The starting design is a 93-residue, three-helix minibinder directed at a CsbD family protein from Gammaproteobacteria. Every complex described here is modeled, and every outcome is a prediction rather than a measurement.

Target sequence: MNKDQMLGRSERFKARLKQEWGRLTDDEVVEAEGNMDELAARIREKYGDSQEKIAAKINQLMDEVRNEEDS

Starting binder: SPEVERFVEYNKRKIRRVFELLRERGLDDPATLREVSRELIEPMEAQVRALYAAAPDEAARAEIRQRGTYLEMSIFLQILVVDLEAARRAAAQ

The two are predicted to dock like this:
């Protein structure tokens, strides 16, 4: 993966995270401090989804981020 | 699986420490973040391939893929946090 692909994926991740879990505030994302377990816990608290359902959404999101041709 | 848990725990700690150091030292510009993120992801992909090759069945392979995806997402989450913190500082100036 080259440097331009990395930047593009990062930007797509940001957009898709807000699209999927738009009720999370920027402060809540920052408070997770880059910890996916903590972020998932905050998603669970706010949306009430099971851990399994959140994991499935995360996998879907990352598949879309990795696919540079999906726009 | 104890081997997958060690892989996950090791990489969670490594990712957190690396980004904490980058932020502390002011080395969080986009080019540096891209390079560091690539350097974190490439060894993780190699670890995933090794775990995948040693996996006894498809269920084990799916678990390895899922856990690796979570770790990669952690790296992108760290980049997002840096971007959000920078935006907050700019708005507060």
């Amino acid at each position: 993966m080259n440097k331009d692909q990395m930047l593009g994926r990062s930007e797509r991740f940001k957009a898709r995270l807000k699209q999927e879990w738009g009720r999370l505030t920027d402060d809540e994302v920052v408070e997770a401090e880059g910890n996916m377990d903590e972020l998932a816990a905050r998603i669970r608290e706010k949306y009430g989804d099971s851990q399994e359902k959140i994991a499935a959404k995360i996998n879907q999101l990352m598949d879309e981020v990795r696919n540079e041709e999906d726009s | 699986s104890p081997e997958v848990e060690r892989f996950v725990e090791y990489n969670k700690r490594k990712i957190r420490r690396v980004f904490e150091l980058l932020r502390e030292r002011g080395l969080d510009d986009p080019a540096t973040l891209r390079e560091v993120s690539r350097e974190l992801i490439e060894p993780m992909e190699a670890q995933v391939r090794a775990l995948y090759a040693a996996a006894p069945d498809e269920a084990a392979r799916a678990e390895i893929r899922q856990r690796g995806t979570y770790l990669e997402m952690s790296i992108f989450l760290q980049i997002l946090v840096v971007d959000l913190e920078a935006a907050r500082r700019a708005a507060a100036q």

Helix 3 of the binder makes most of the interface. Its Met73, Phe76, Leu77 and Leu80 gather around the target's Phe13, while its Glu72 and Arg88 form salt bridges with the target's Arg66 and Asp27. Helix 2 lies against the target's N-terminal region. Each trial mutates the best design so far, called the template, and is compared with it.

## Trial 1: D83V+L84R

Near the end of helix 3, the binder's Asp83 has no steady partner, and Leu84 rests against the target's Asp26, Val29 and Val30. Together, D83V+L84R is predicted to stabilize the complex. Arg84 keeps the Val30 contact and forms a salt bridge with the target's Asp27, while Val83 grazes the target's Leu7. The binder's Arg23 also pairs with the target's Glu33. A positive charge probably suits this acidic patch, though neither mutation is tested alone. Both are carried into the template.

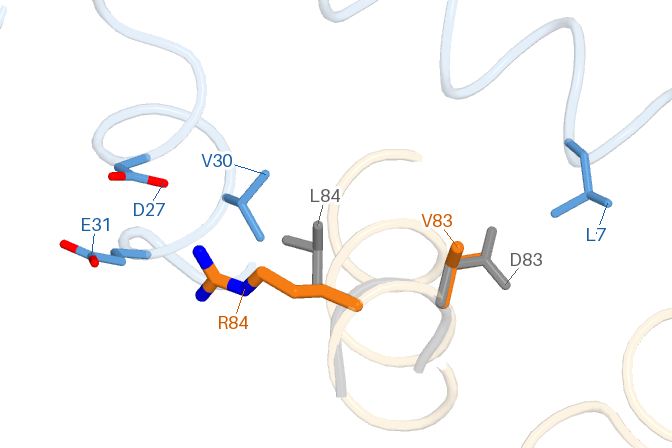
D83V+L84R, with the old binder laid onto the new pose, old side chains in gray, new ones in orange, and target Leu7, Asp27, Val30 and Glu31 in blue. Only one of the repeated predictions is pictured each time, with dashes for its possible hydrogen bonds; the text follows the consensus of the predictions, so the two can differ.

## Trial 2: S74Y

Ser74, in the middle of the binder's helix 3, sits against the target's loop residue Gly34 and hydrogen-bonds to its backbone. With S74Y, computed binding goes down sharply. Tyr74 still touches Gly34, but the hydrogen bond is gone, as is the salt bridge made by the binder's Arg23. The ring is probably too large for so close an approach.

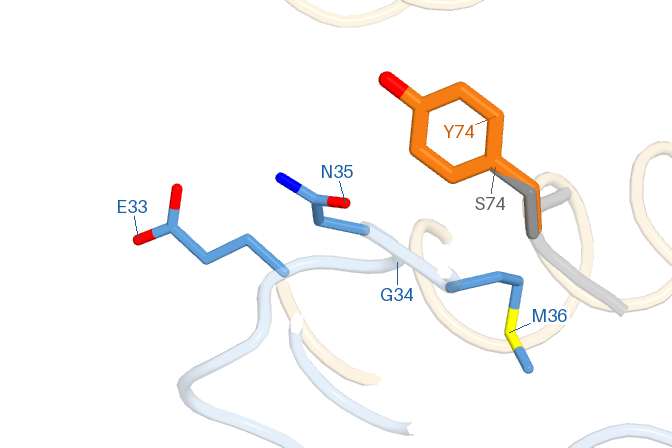
S74Y beside target Glu33, Gly34, Asn35 and Met36.

## Trial 3: S74F

S74F replaces the same hydrogen-bonding serine with a ring that has no hydroxyl. The predicted effect is strongly negative. The binder cannot be placed reliably on the target, so no contacts explain the result, although it fits the idea of limited room.

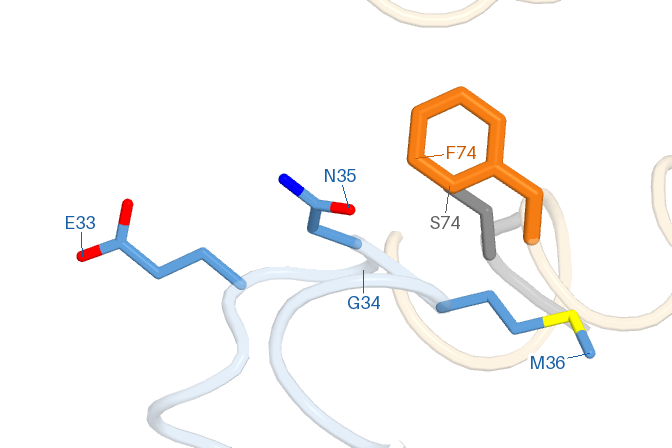
S74F with the target's Glu33 through Met36.

## Trial 4: Q66Y+V81G

On helix 3, the binder's Gln66 touches the target's Ala55 and hydrogen-bonds to Asn59, while Val81 lies against the target's Val30 and Glu33. Q66Y+V81G is predicted to destabilize the complex. Tyr66 retains Ala55 without the hydrogen bond, and Gly81 hardly reaches Val30. Glycine removes packing surface and tends to loosen helices, but either mutation could be responsible.

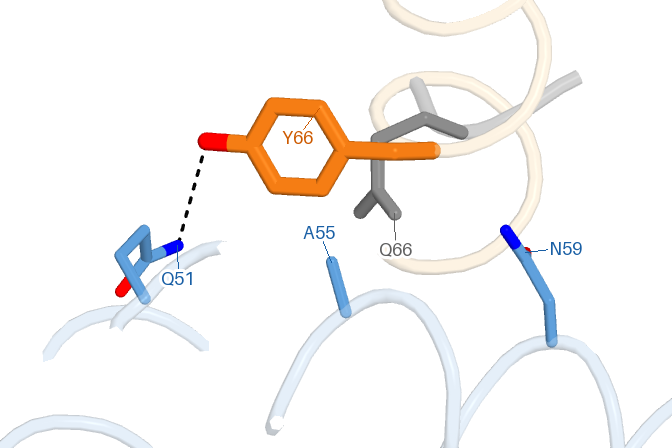
Q66Y near target Gln51, Ala55 and Asn59.

## Trial 5: M73F+S74N

This pair changes the binder's Met73, which nestles among the target's Phe13, Met36 and Met62, and Ser74, the partner of the target's Gly34. Computed binding goes down by a large margin. Phe73 gives up Met62 but adds the target's Leu17, Leu39 and Ile58, and Asn74 preserves the backbone hydrogen bond. The binder's Gln66 loses its contacts, suggesting that extra bulk at one or both sites shifts the helix.

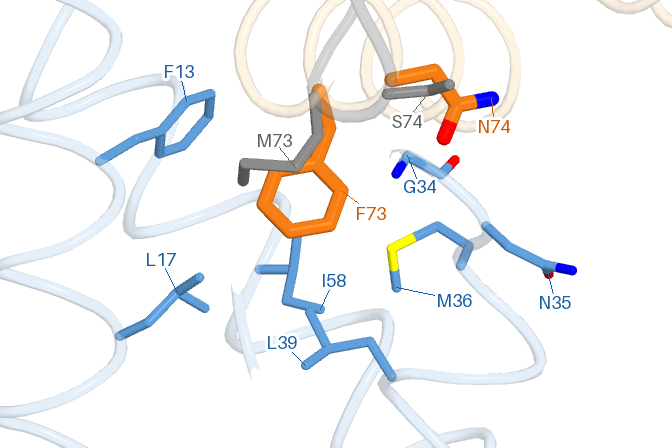
M73F+S74N among target Phe13, Leu17, Gly34, Met36, Leu39 and Ile58.

## Trial 6: Q66R

Q66R puts a long, charged side chain where the binder's glutamine meets the target's Ala55 and Asn59. The predicted effect is negative. The arginine only brushes Asn59, and losing both the hydrogen bond and the Ala55 contact is the likely cost.

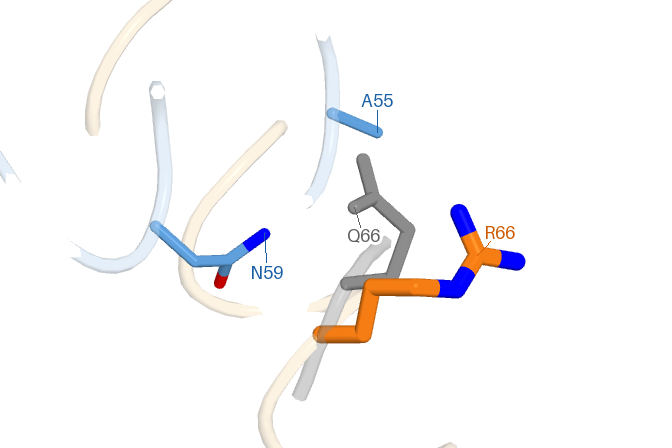
Q66R with target Ala55 and Asn59.

## Trial 7: I79S

Ile79 on the binder's helix 3 leans on the target's Met6 and Ser10. I79S is predicted to destabilize the complex greatly. Ser79 reaches only Met6, and the binder's Arg23 and Val81 both lose touch with the target's Glu33. A small polar side chain probably leaves this spot underfilled.

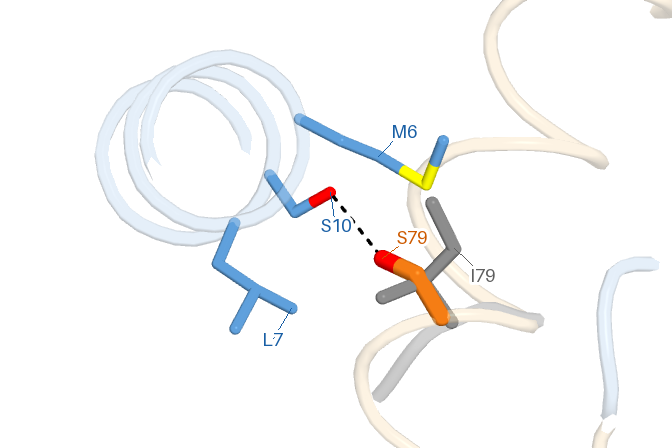
I79S next to target Met6, Leu7 and Ser10.

## Trial 8: R34F

Arg34, on the binder's helix 2, has no lasting target contact in the template. With R34F, computed binding goes down. Phe34 meets the target's Met1, Asn2, Lys3 and Met6, but the binder's Leu33 and Val36 lose their hold on that stretch. The ring seems to displace existing packing, so its new contacts come at a price.

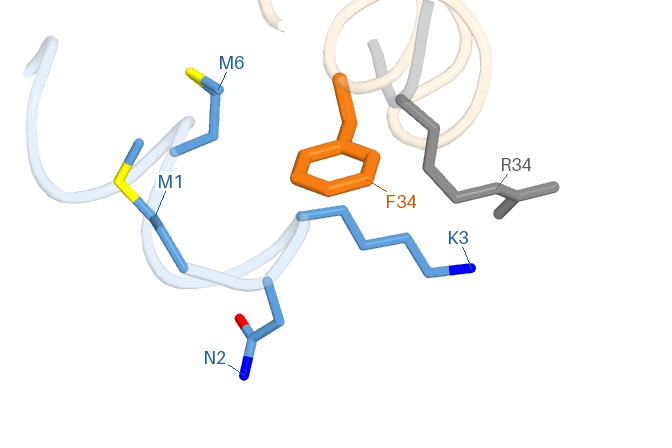
R34F with target Met1, Asn2, Lys3 and Met6.

## Trial 9: F76Q

The binder's Phe76, central in helix 3, touches the target's Met1, Met6, Arg9, Ser10 and Phe13, and its backbone hydrogen-bonds to Ser10. F76Q has a strongly negative predicted effect. Gln76 adds hydrogen bonding to Ser10 but lets go of Met1, Met6 and Phe13. Polar bonds apparently cannot repay the loss of this hydrophobic packing.

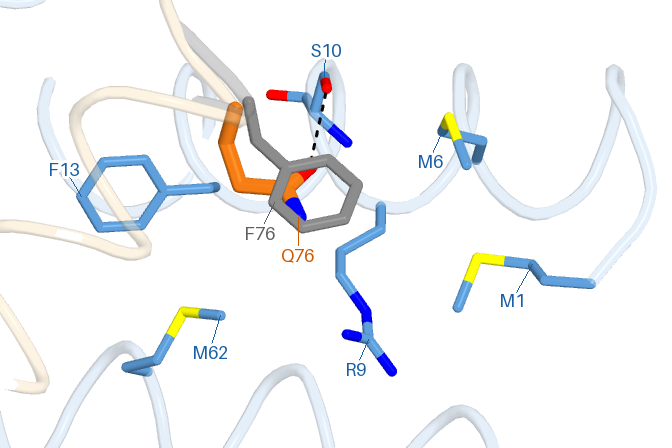
F76Q amid target Met1, Met6, Arg9, Ser10, Phe13 and Met62.

## Trial 10: L80Y

One turn along, the binder's Leu80 spans the target's Ser10, Lys14 and Val30. L80Y is predicted to destabilize the complex. Tyr80 lies against the target's Glu11 and Lys14 and no longer meets Val30, while the binder's Leu77 loses the target's Val29. The longer, rigid side chain probably fits less well between these target helices.

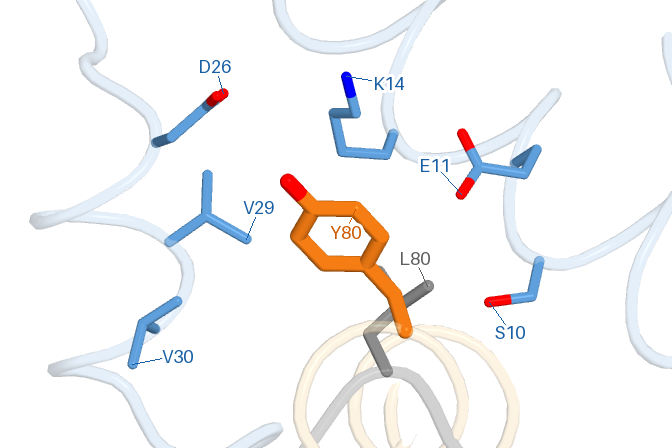
L80Y with target Ser10, Glu11, Lys14, Val29 and Val30.

## Trial 11: S74L

S74L sets an aliphatic side chain where the binder's serine bonds to the target's Gly34. Computed binding drops steeply. Leu74 makes only glancing contact with the target's Gly34 and Met36, and the binder's Gln66 again loses its partners. Leucine cannot supply the side-chain hydrogen bond, and it likely crowds the loop too.

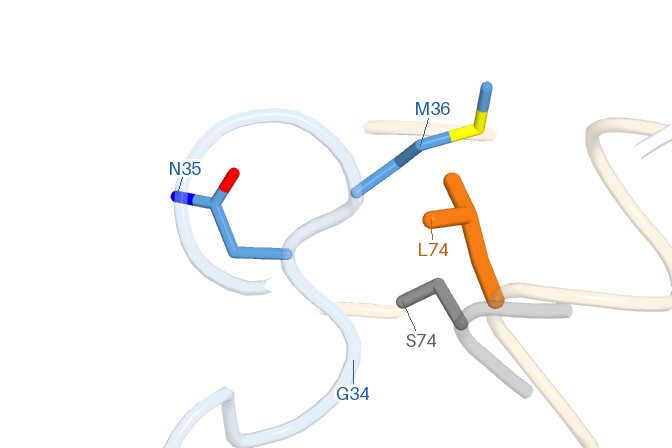
S74L beside target Glu33, Gly34, Asn35 and Met36.

## Trial 12: F76M

F76M swaps the binder's ring, set among the target's Met1, Met6, Arg9, Ser10 and Phe13, for a flexible hydrophobic chain. The change is predicted to destabilize the complex severely. Met76 keeps Arg9, Ser10 and Phe13 and gains the target's Met62, but misses Met1 and Met6. Hydrophobicity alone seems insufficient without the ring's breadth.

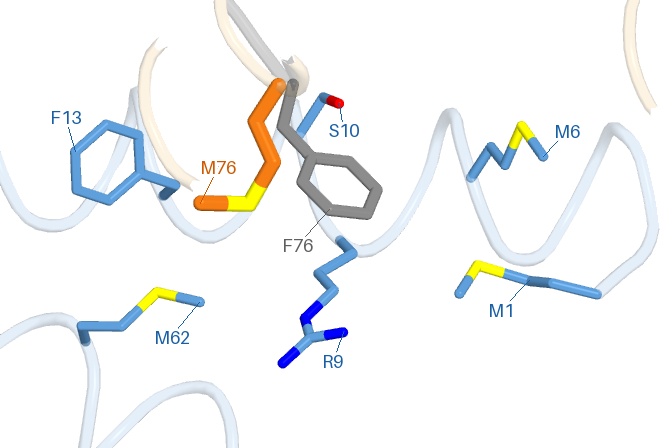
F76M with target Met1, Met6, Arg9, Ser10, Phe13 and Met62.

## Trial 13: R34A

R34A trims the binder's Arg34, which lacks a steady partner, to a methyl group. Computed binding is essentially unchanged, and the template keeps arginine. Ala34 just grazes the target's Met1, which the binder's Ser37 now contacts. The arginine appears to contribute little.

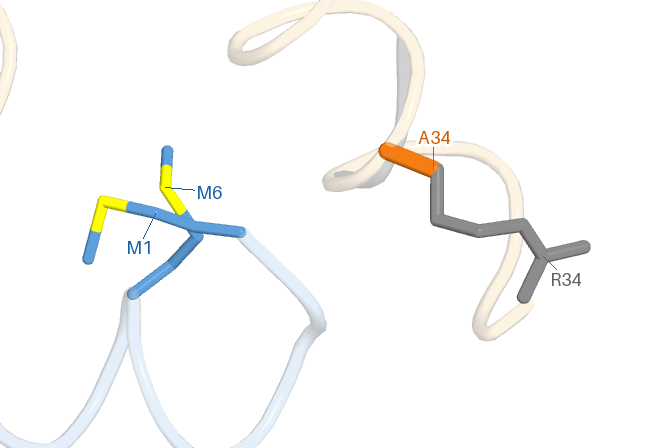
R34A near target Met1 and Met6.

## Trial 14: I79V

I79V removes one carbon from the binder's Ile79, which rests on the target's Met6 and Ser10. The predicted effect is about neutral, so isoleucine stays. Val79 holds both contacts. Set beside the serine result, this suggests that a branched hydrophobic side chain matters more than its exact length.

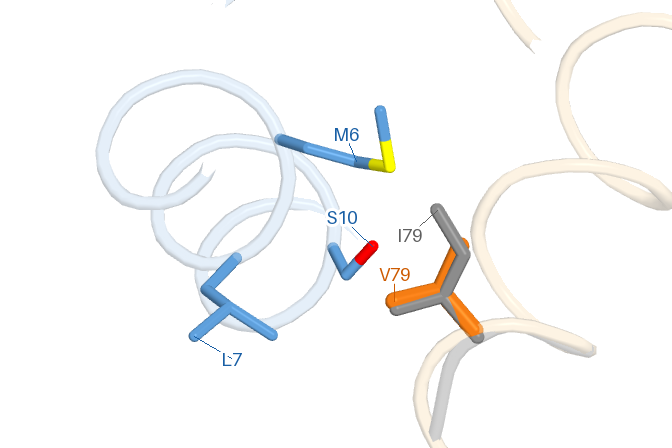
I79V next to target Met6, Leu7 and Ser10.

## Trial 15: F76D

F76D places a negative charge where the binder's ring touches the target's Arg9, along with Met1, Met6, Ser10 and Phe13. Computed binding falls far below that of the template. Asp76 forms a salt bridge with Arg9 and stays on Ser10, but loses the hydrophobic partners. The ion pair probably cannot offset the lost packing and the cost of taking a charge out of water.

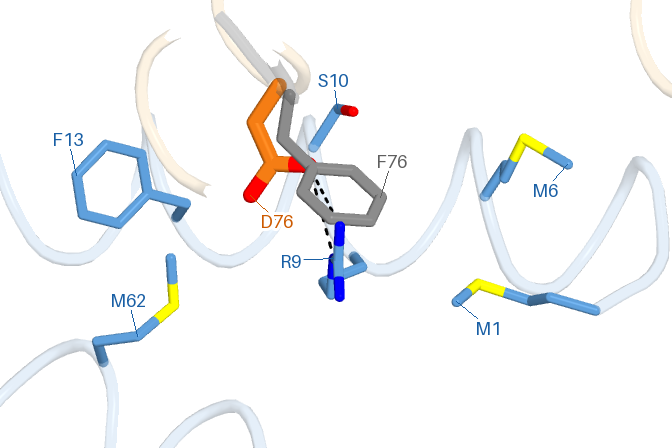
F76D amid target Met1, Met6, Arg9, Ser10, Phe13 and Met62.

## Trial 16: T69N

Thr69, on the binder's helix 3, touches the target's Ile58, Asn59 and Met62 and hydrogen-bonds to Asn59. The predicted effect of T69N is positive. Asn69 gives up Ile58, keeps Met62, and hydrogen-bonds to both Asn59 and the target's Arg66. An amide has separate donor and acceptor groups, which likely helps it bridge these polar residues. T69N joins the template.

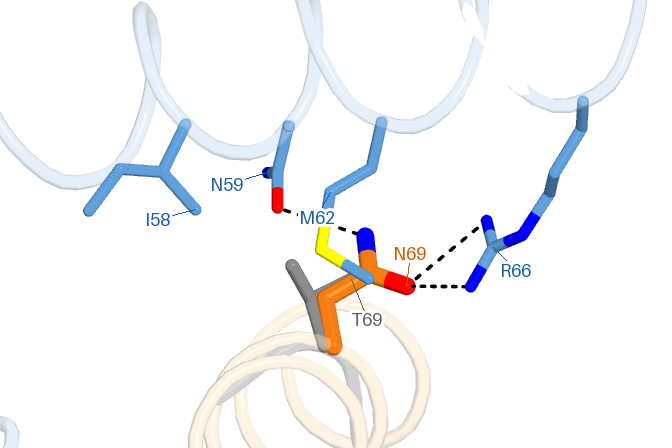
T69N with target Ile58, Asn59, Met62 and Arg66.

## Trial 17: S37V+Q66T

In the updated template, Ser37 on helix 2 skims the target's Met1 and Met6, and the binder's Gln66 rests on the target's Ala55. S37V+Q66T is predicted to destabilize the complex. Val37 settles against Met6, and Thr66 trades Ala55 for a hydrogen bond to the target's Asn59. The binder's Ser74 also loses its bond to the target's Gly34. That may explain the decline, but it cannot be assigned to either mutation.

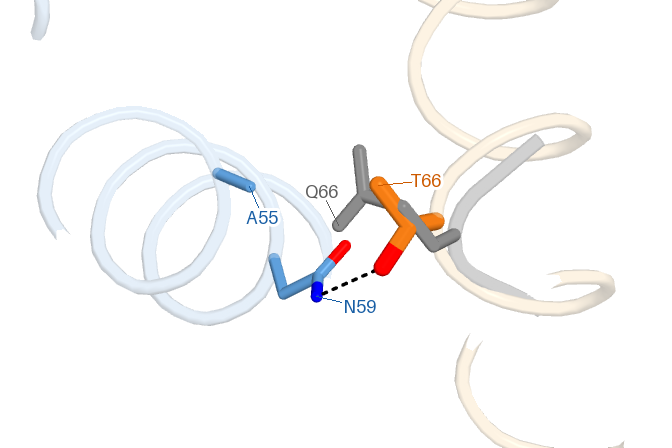
Q66T near target Ala55 and Asn59.

## What this target wants from a binder

The best design carries T69N+D83V+L84R, and its computed binding is far above that of the start.

Final binder: SPEVERFVEYNKRKIRRVFELLRERGLDDPATLREVSRELIEPMEAQVRALYAAAPDEAARAEIRQRGNYLEMSIFLQILVVVREAARRAAAQ

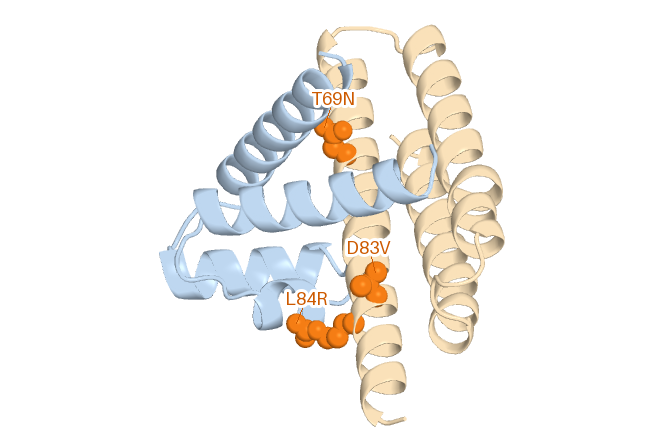
The final complex, with the target pale blue, the binder pale orange and the side chains that differ from the start as orange spheres.

The predictions favor a helix whose hydrophobic face covers the target's Met6, Phe13, Val30 and Met36. Binder position 76 does best with phenylalanine, far ahead of methionine, glutamine or aspartate. Position 79 accepts isoleucine or valine but fares poorly with serine, and position 80 prefers leucine to tyrosine. The binder's Met73, Leu77 and Val81 complete this face, although none is tested alone. Facing the target's Gly34, position 74 favors a small serine that can hydrogen-bond to the backbone, and every variant with a larger residue there fares much worse.

At the ends of this face, the predictions favor polar partners: binder Asn69 between the target's Asn59 and Arg66, and binder Arg84, tested only with Val83, opposite the target's Asp27. Binder position 34 tolerates alanine but does less well with phenylalanine. The changes to avoid are extra bulk beside the target's loop, polar residues at positions 76 and 79, and new contacts that displace existing packing.